The site on this bacterial translation initiation factor poses a problem of mixed chemistry. Aromatic and aliphatic side chains lie among acidic and basic ones, mostly on helices and neighbouring loops. A binder has to cover the nonpolar surface without burying polar groups that have no partner.

The binder here is an antibody Fv, with residues numbered sequentially along each chain. Each mutant is compared with the parent, the best design up to that point. Nothing here rests on measured binding: every structure and outcome is a prediction.

Target sequence: MVLQYERSGRGGKEVTILKGQWLESQEMRYREALLKEMKKALGTGGACEERTVVLQGDRRETAKAWLIKQGFTTN

Starting antibody: VH: EVQLVESGGGLVQPKGSLKLSCAASGFTFSDYIMNWVRQAPGKGLEWVARIFIKANNYATYYADSVKDRFTISRDDSQSMLYLQMNNLKTEDTAMYYCVRNDNLEPGSTFLSYAKYWGQGTLVTVSA VL: DIQMTQSTSSLSASLGDRVTISCRASQDVSIRLNWYQQKPDGTVKVLIYYADRLQSGVPSRFSGSGSGTDYSLTISNLEQEDIATYFCQQTVGYASTFGGGTKLEIK

This is the structural model for those sequences.
Amino acid sequence: MVLQYERSGRGGKEVTILKGQWLESQEMRYREALLKEMKKALGTGGACEERTVVLQGDRRETAKAWLIKQGFTTN
Amino acid sequence: EVQLVESGGGLVQPKGSLKLSCAASGFTFSDYIMNWVRQAPGKGLEWVARIFIKANNYATYYADSVKDRFTISRDDSQSMLYLQMNNLKTEDTAMYYCVRNDNLEPGSTFLSYAKYWGQGTLVTVSA
Amino acid sequence: DIQMTQSTSSLSASLGDRVTISCRASQDVSIRLNWYQQKPDGTVKVLIYYADRLQSGVPSRFSGSGSGTDYSLTISNLEQEDIATYFCQQTVGYASTFGGGTKLEIK
Repeated sequence: MVLQYERSGRGGKEVTILKGQWLESQEMRYREALLKEMKKALGTGGACEERTVVLQGDRRETAKAWLIKQGFTTN
Repeated sequence: EVQLVESGGGLVQPKGSLKLSCAASGFTFSDYIMNWVRQAPGKGLEWVARIFIKANNYATYYADSVKDRFTISRDDSQSMLYLQMNNLKTEDTAMYYCVRNDNLEPGSTFLSYAKYWGQGTLVTVSA
Repeated sequence: DIQMTQSTSSLSASLGDRVTISCRASQDVSIRLNWYQQKPDGTVKVLIYYADRLQSGVPSRFSGSGSGTDYSLTISNLEQEDIATYFCQQTVGYASTFGGGTKLEIK
């Protein structure tokens, strides 16, 4: 799982983008399930995009910690 | 062919100790999260312990009912899973199953399921 | 901890019947819900994972459904070999938990 901070490509809004081969290969339903759990655990908003999961704000540290607790490997 | 074969069960007195083993074959053992699941006589299934793989620093997790008394461990070079059980209680009497989790993300519990189960080894804790 | 409740502990049905086994979670498990079959000899296998995905080699008469907190396993056209106990399992928390089981018998 790769976490990427982005600001300039989103009208100045800060986001954290989750990418990775596993995530990109999943049906939207499974990305939505992951997003739902992360929104609850991190207290943040977000959306599923075509191949990624996007979280509102700079959530790299808290999202990474949560993903590691699930057994994911991160950047 | 995937095989999981448990051993080391038996009769033990309360406060005693016992070590269970599970010999794994037919797959690359080091790639998979492993679990112990138990079933008391006439009761349902209870997850007991989990051990992650090397990529997760072999992190371990335990059910509250066994925490600080049981220790899960693995030997990837010998494809063995272990459960050290100390300070045993009568409520620990159960069939103990060695379980391999599967999912699409190696080393993760997200969207995981217990795909392969051993036949179990019986532990009886009785005075 | 997430509690999984199978309100029916025992169920009798006739060959050829359609049977539905229910499972309820104490909180939303977001499709991280699996179904297992335990045969009378104690052997356990997975039937359904991710709420509704059929494991390879499992007959198509088995199906899973549900979302949120409420899930079901359905067996259509019941056969003698389906005599078993069926367990649901959630995998959201560290303490993966099972329902109490539903024992299925053929009349």

## Heavy-chain E105D with light-chain R32T

Heavy-chain E105, in CDR-H3, rests against target W22 and F72. Light-chain R32, in CDR-L1, forms a salt bridge with target E37. Are E105D and R32T together predicted to weaken binding?

Result: No, predicted binding is about unchanged. Heavy-chain D105 keeps both aromatic neighbours, while light-chain T32 only grazes E37. Light-chain Q27 gains a hydrogen bond to target K40, so the salt bridge may be dispensable or its loss may be offset.

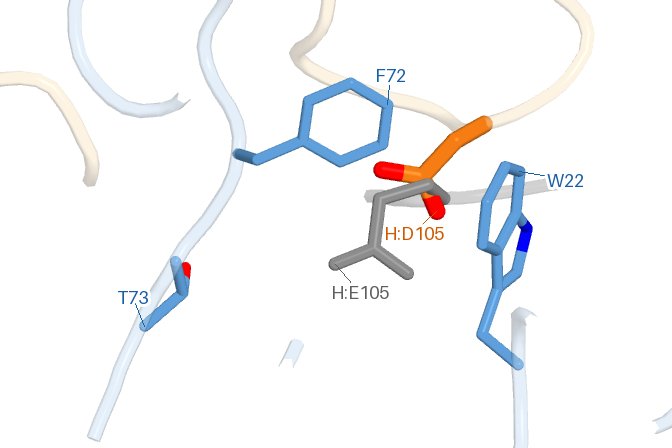
Heavy-chain E105D near target W22, F72 and T73, with the old side chain gray, the new one orange and target residues blue. These views use one predicted model apiece and draw its polar contacts as dashes; the text follows the consensus of the predictions, so the two can differ.

## Light-chain D28E

Light-chain D28, in CDR-L1, pairs with the positive charge of target K36. Is the D28E mutant expected to be a stronger or weaker binder than the parent?

Result: Neither; the prediction is about on par. The longer glutamate keeps the salt bridge and also lies against K36. A flexible lysine can probably accommodate either acid.

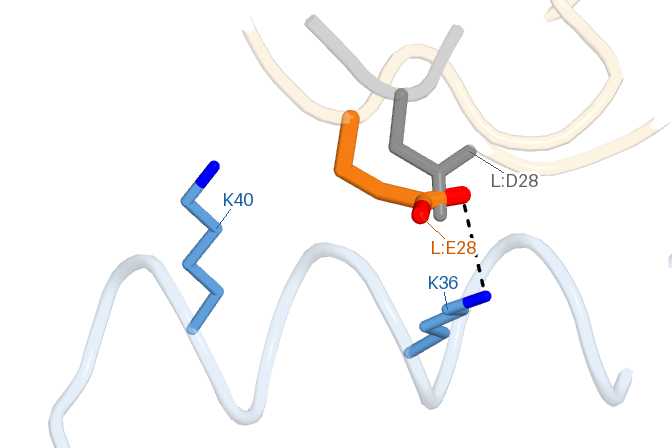
Light-chain D28E with target K36 and K40.

## Light-chain S30E

Light-chain S30, also in CDR-L1, only brushes target A33, K36 and E37. In the model, does S30E tighten or loosen the complex?

Result: Neither; the modelled complex is about as tight. The glutamate makes a salt bridge with K36. That lysine already pairs with light-chain D28, which may leave little for another acid to add.

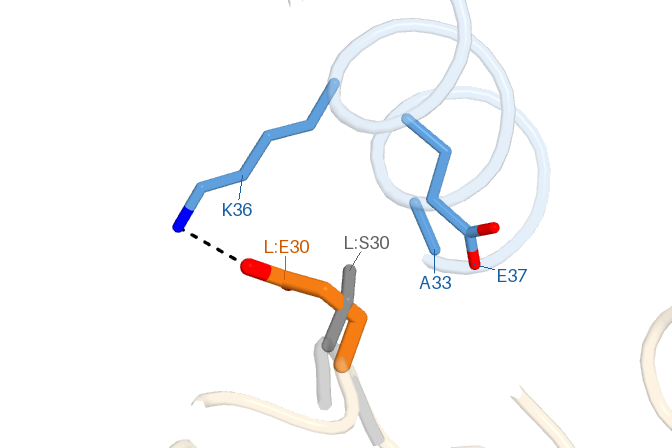
Light-chain S30E with target A33, K36 and E37.

## Heavy-chain L104F

Heavy-chain L104, in CDR-H3, leans on target W22. How is the L104F mutant predicted to bind compared with the parent?

Result: Much as the parent does. The phenylalanine stays against W22 and also reaches target Q26. Leucine apparently supplies enough nonpolar surface here already.

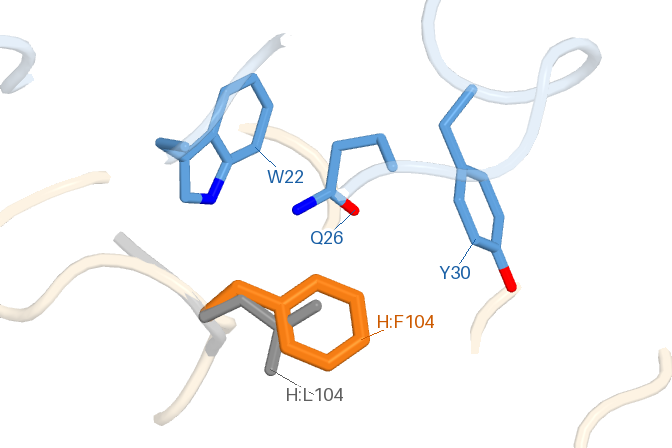
Heavy-chain L104F with target W22, Q26 and Y30.

## Light-chain S30H

Light-chain S30 sits just at the edge of contact with target A33, K36 and E37. Is S30H predicted to make the antibody a weaker binder?

Result: No, predicted binding stays about level. The histidine ring lies against K36 and E37, while heavy-chain F110 loses touch with A33. Filling this space seems to be tolerated without being rewarded.

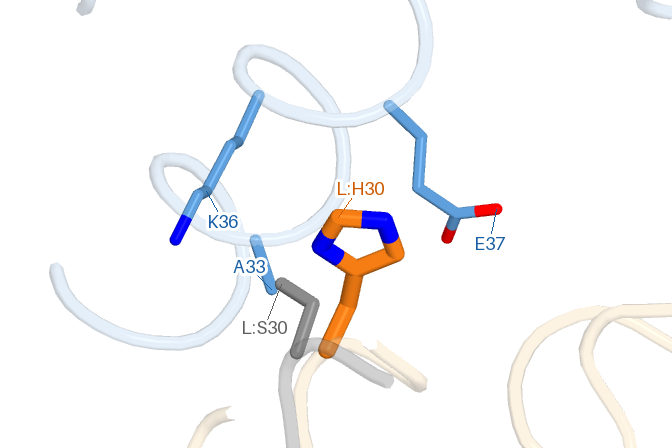
Light-chain S30H with target A33, K36 and E37.

## Heavy-chain E105L

Heavy-chain E105 holds a charged side chain against the rings of target W22 and F72. Should the E105L mutant be a stronger or weaker binder than the parent in the model?

Result: Neither; it is computed to be roughly equal. Leucine touches the same rings. A nonpolar side chain looks like their natural partner, but removing the charge is apparently not enough.

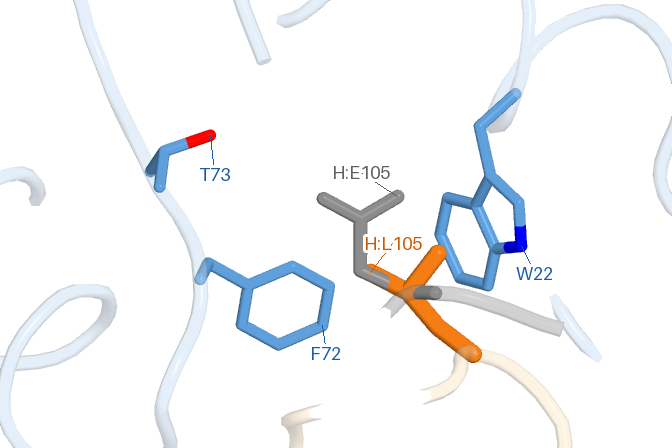
Heavy-chain E105L with target W22, F72 and T73.

## Heavy-chain E105Y

The parent still has heavy-chain E105 against target W22 and F72. Does E105Y tighten or loosen the modelled complex?

Result: It tightens the modelled complex, and this mutant becomes the parent. Tyrosine keeps both contacts and hydrogen-bonds to the backbone and side chain of target T73, although heavy-chain F52 and N56 let go of target G71. The likely advantage over glutamate and leucine is a ring that suits the aromatic neighbours while carrying a hydroxyl out to T73.

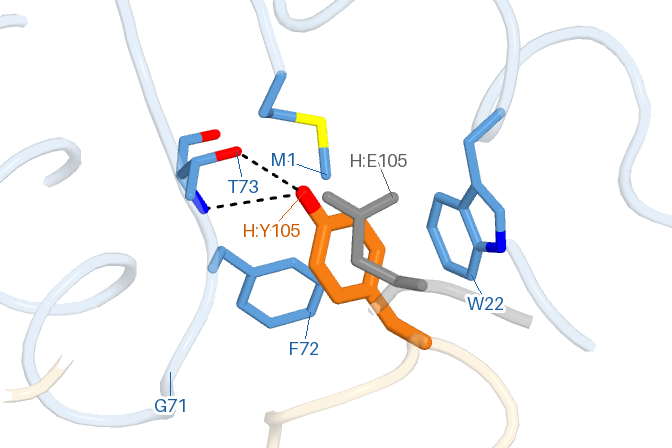
Heavy-chain E105Y with target M1, W22, G71, F72 and T73.

## Heavy-chain Y105I with F110V

Heavy-chain Y105 touches target W22, F72 and T73. Heavy-chain F110, further along CDR-H3, nestles among target W22, A33, L34, E37 and F72. How does the predicted binding of the Y105I and F110V mutant compare with the parent's?

Result: It is far weaker, and the model finds no reliable placement for the antibody. Replacing both rings with smaller, branched side chains probably strips away much of the nonpolar fit. This mutant cannot show how much each edit costs.

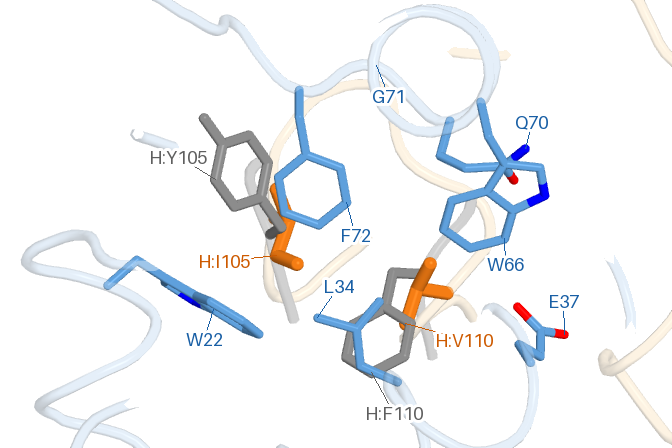
Heavy-chain F110V and Y105I with target W22, L34, E37, W66, Q70 and F72.

## Light-chain Y94M

Light-chain Y94, in CDR-L3, lies against target K69 and Q70, hydrogen-bonding to Q70 and the backbone of K69. Does Y94M weaken predicted binding?

Result: No, it is essentially unchanged. Methionine still touches K69 but gives up the hydrogen bonds, while heavy-chain F52 and N56 regain target G71. The tyrosine's polar contacts appear to be replaceable.

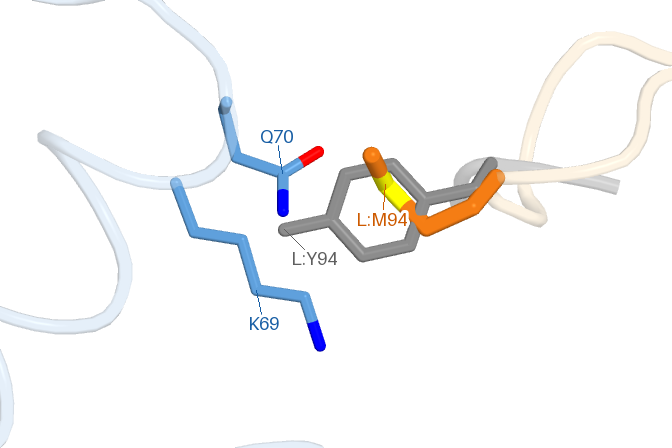
Light-chain Y94M with target K69 and Q70.

## Light-chain Y94N

The parent retains light-chain Y94, with its ring and hydroxyl against target K69 and Q70. Is the Y94N mutant predicted to be a stronger or weaker binder?

Result: Neither; it is about on par in the model. The short asparagine scarcely reaches K69. Together with the methionine result, this suggests that the position contributes little in this parent.

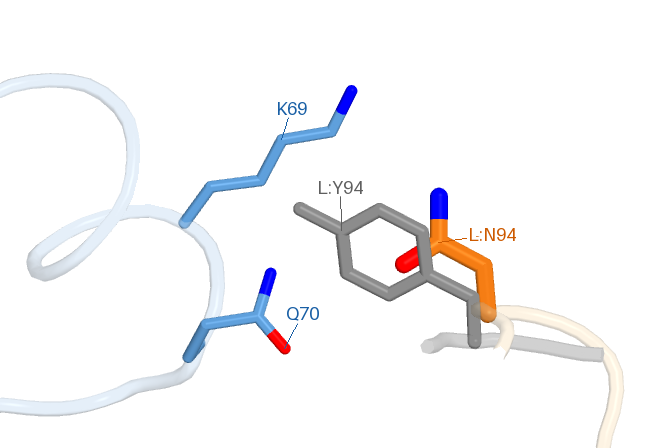
Light-chain Y94N with target K69 and Q70.

## Heavy-chain S108N

Heavy-chain S108, in CDR-H3, sits against target loop residues G71 and F72. In the model, does S108N tighten or loosen the complex?

Result: It loosens the modelled complex. Asparagine keeps those contacts, but heavy-chain L104 loses target W22, and heavy-chain Y105 moves from F72 toward target S25 and Q26. The extra bulk probably nudges CDR-H3 out of its fit with the aromatic residues.

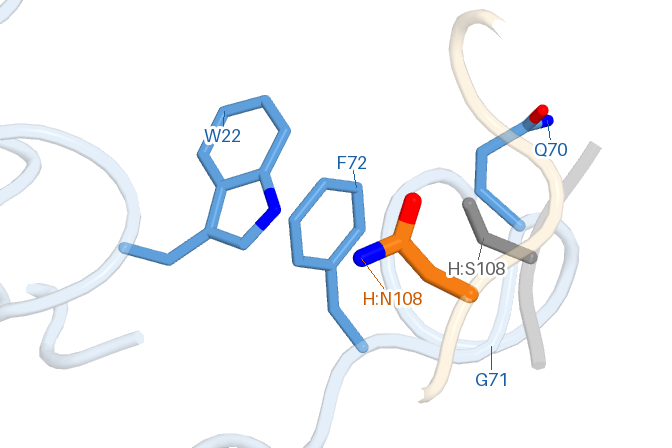
Heavy-chain S108N with target W22, Q70, G71 and F72.

## Light-chain R53K

Light-chain R53, in CDR-L2, forms a salt bridge with target E27 and a hydrogen bond with target Y30, but sits near the like charge of target R29. How is the R53K mutant expected to bind relative to the parent?

Result: About equally well in the prediction. Lysine loses both bonds and makes only glancing contact with R29 and Y30. Relief from repulsion may balance the loss, or these bonds may simply be worth little.

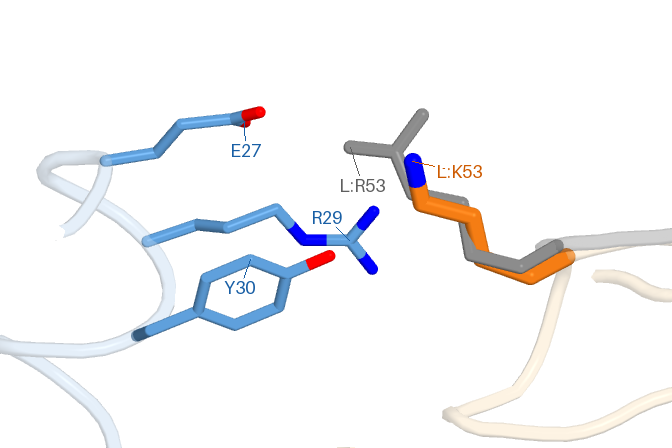
Light-chain R53K with target E27, R29 and Y30.

## Heavy-chain Y105V

Heavy-chain Y105 lies against target W22 and F72 and hydrogen-bonds to target T73. Does Y105V make the antibody a weaker binder in the model?

Result: Yes, predicted binding is weaker. Valine still touches both rings but has no bond to T73. This single edit supports the inference that nonpolar contact alone falls short of what tyrosine offers, though it does not separate the ring's contribution from the hydroxyl's.

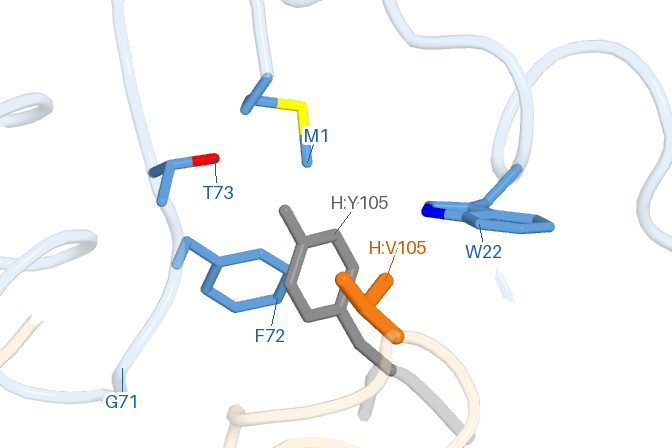
Heavy-chain Y105V with target M1, W22, G71, F72 and T73.

## Light-chain I31V with Y50F

Light-chain I31, in CDR-L1, touches target R29, Y30 and A33. Light-chain Y50, in CDR-L2, lies against Y30 and has a backbone hydrogen bond with R29. Do I31V and Y50F give a stronger or weaker predicted binder?

Result: Neither; it is about level with the parent. Valine only skims Y30 and A33, while phenylalanine stays against Y30 without the bond to R29. Heavy-chain contacts to target Q70 and G71 rearrange and may compensate for the trimming.

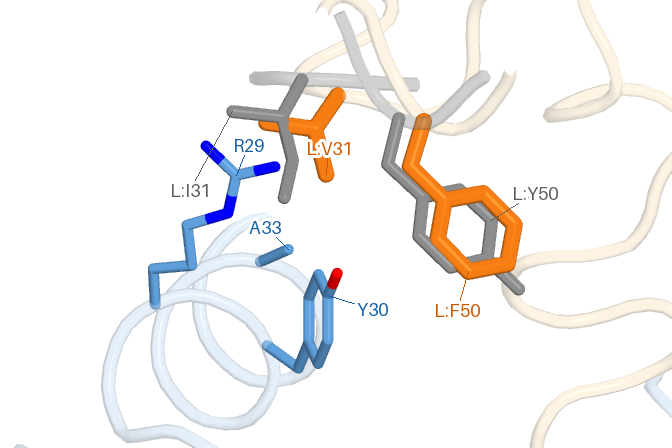
Light-chain I31V and Y50F with target R29, Y30 and A33.

## Light-chain V92Y

Light-chain V92, in CDR-L3, has no consistent contact with the target. Is V92Y computed to tighten or loosen the complex?

Result: It tightens the modelled complex, and the edit joins heavy-chain E105Y in the parent. The tyrosine lies against target E37, and light-chain S30 now hydrogen-bonds to that glutamate, while light-chain R32 lies less closely against it. The larger side chain probably fills space that valine cannot reach and helps arrange the partners around E37.

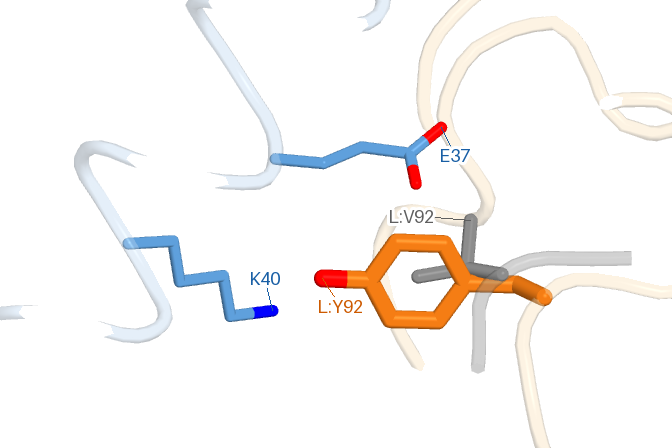
Light-chain V92Y with target E37 and K40.

## Heavy-chain S112T with light-chain Y94M

In the current parent, neither heavy-chain S112, in CDR-H3, nor light-chain Y94 keeps steady contact with the target. How is a mutant with S112T and Y94M predicted to bind compared with the parent?

Result: More tightly in the model, so both edits are carried forward. Light-chain M94 touches target K69, while heavy-chain T112 stays clear of the target. Heavy-chain S108 regains a hydrogen bond to the backbone of target Q70, and heavy-chain F110 loses target W22. These contacts do not clearly explain the gain. Y94M alone makes little difference in an earlier parent, but the surroundings have changed, so neither edit can take the credit.

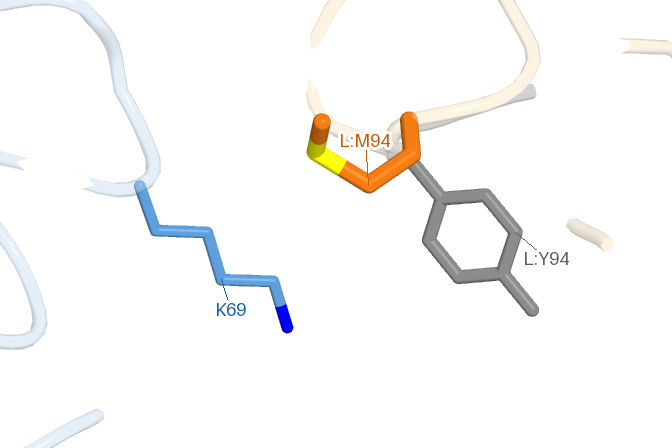
Light-chain Y94M with target K69.

## Heavy-chain F110L

Heavy-chain F110 sits among A33, L34 and E37 of a target helix and F72 of a target loop. Is F110L predicted to weaken binding?

Result: Yes, by a large margin, and the model no longer settles on a trustworthy complex. Leucine is nonpolar too, so the site probably needs the size and flat shape of the ring. That also fits the earlier mutant containing F110V.

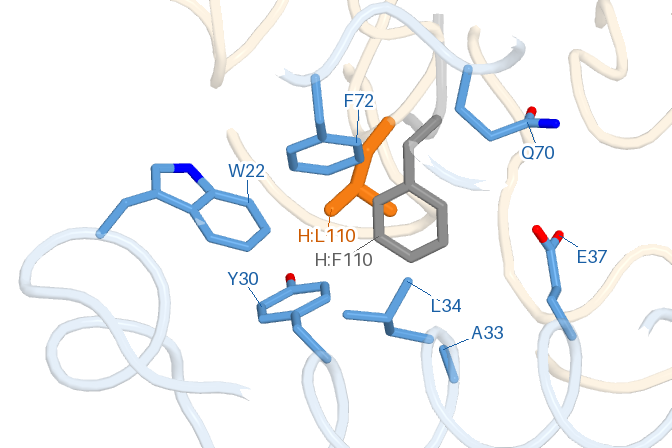
Heavy-chain F110L with target W22, Y30, A33, L34, E37, Q70 and F72.

## Heavy-chain Y105D with light-chain S30G

Heavy-chain Y105 engages target W22, F72 and T73, and light-chain S30 now hydrogen-bonds to target E37. Is the Y105D and S30G mutant expected to be a stronger or weaker binder than the parent?

Result: Weaker, according to the prediction. Aspartate keeps W22 and F72 but loses the bonds to T73, and glycine has no lasting target contact. The decline agrees with the heavy-chain Y105V result, though either edit could contribute.

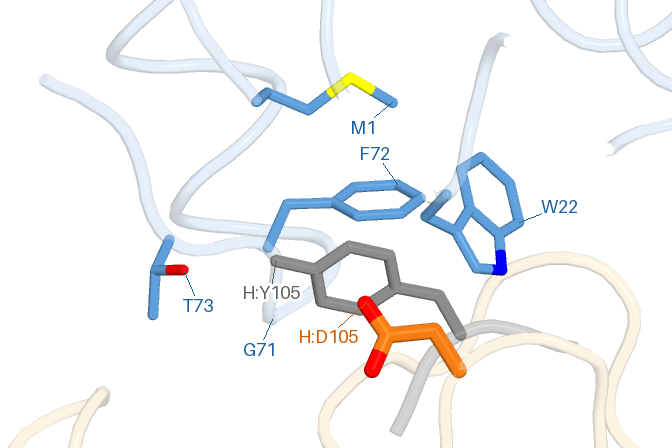
Heavy-chain Y105D with target M1, W22, G71, F72 and T73.

## The best design and what the target wants

The best design carries heavy-chain E105Y and S112T with light-chain V92Y and Y94M. It is predicted to bind far better than the starting antibody, with moderate confidence in the modelled interface.

Final antibody: VH: EVQLVESGGGLVQPKGSLKLSCAASGFTFSDYIMNWVRQAPGKGLEWVARIFIKANNYATYYADSVKDRFTISRDDSQSMLYLQMNNLKTEDTAMYYCVRNDNLYPGSTFLTYAKYWGQGTLVTVSA VL: DIQMTQSTSSLSASLGDRVTISCRASQDVSIRLNWYQQKPDGTVKVLIYYADRLQSGVPSRFSGSGSGTDYSLTISNLEQEDIATYFCQQTYGMASTFGGGTKLEIK

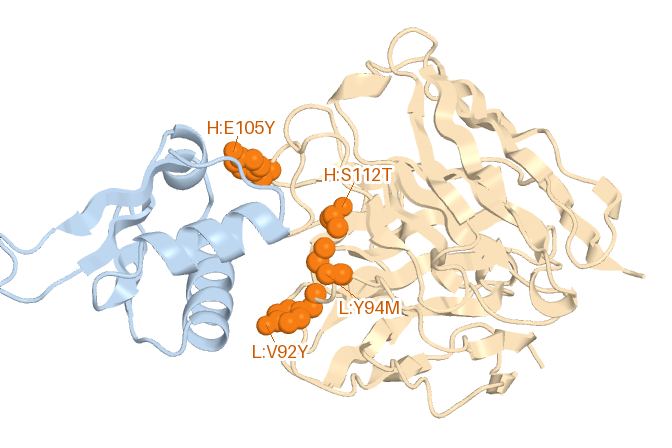
The whole final complex, with the target pale blue, the antibody pale orange and side chains that differ from the start as orange spheres.

The predictions favor an interface carried by CDR-H3. Heavy-chain 110 wants phenylalanine against target A33, L34, E37 and F72. Heavy-chain 105 does best with tyrosine, which meets target W22 and F72 and hydrogen-bonds to T73. Between them, heavy-chain 108 favors a small serine beside the target's Q70 to F72 stretch.

On the light chain, the predictions favor tyrosine at 92 against target E37. Methionine at light-chain 94 and threonine at heavy-chain 112 are supported only as a pair. Light-chain D28, R32, D52 and R53 match the charges of target K36, E37, R29 and E27 respectively, but the salt bridges that are edited show little effect on predicted binding.

The edits to avoid, on these predictions, are smaller aliphatic replacements for the rings at heavy-chain 105 and 110, a return to an acid at heavy-chain 105, and extra bulk at heavy-chain 108.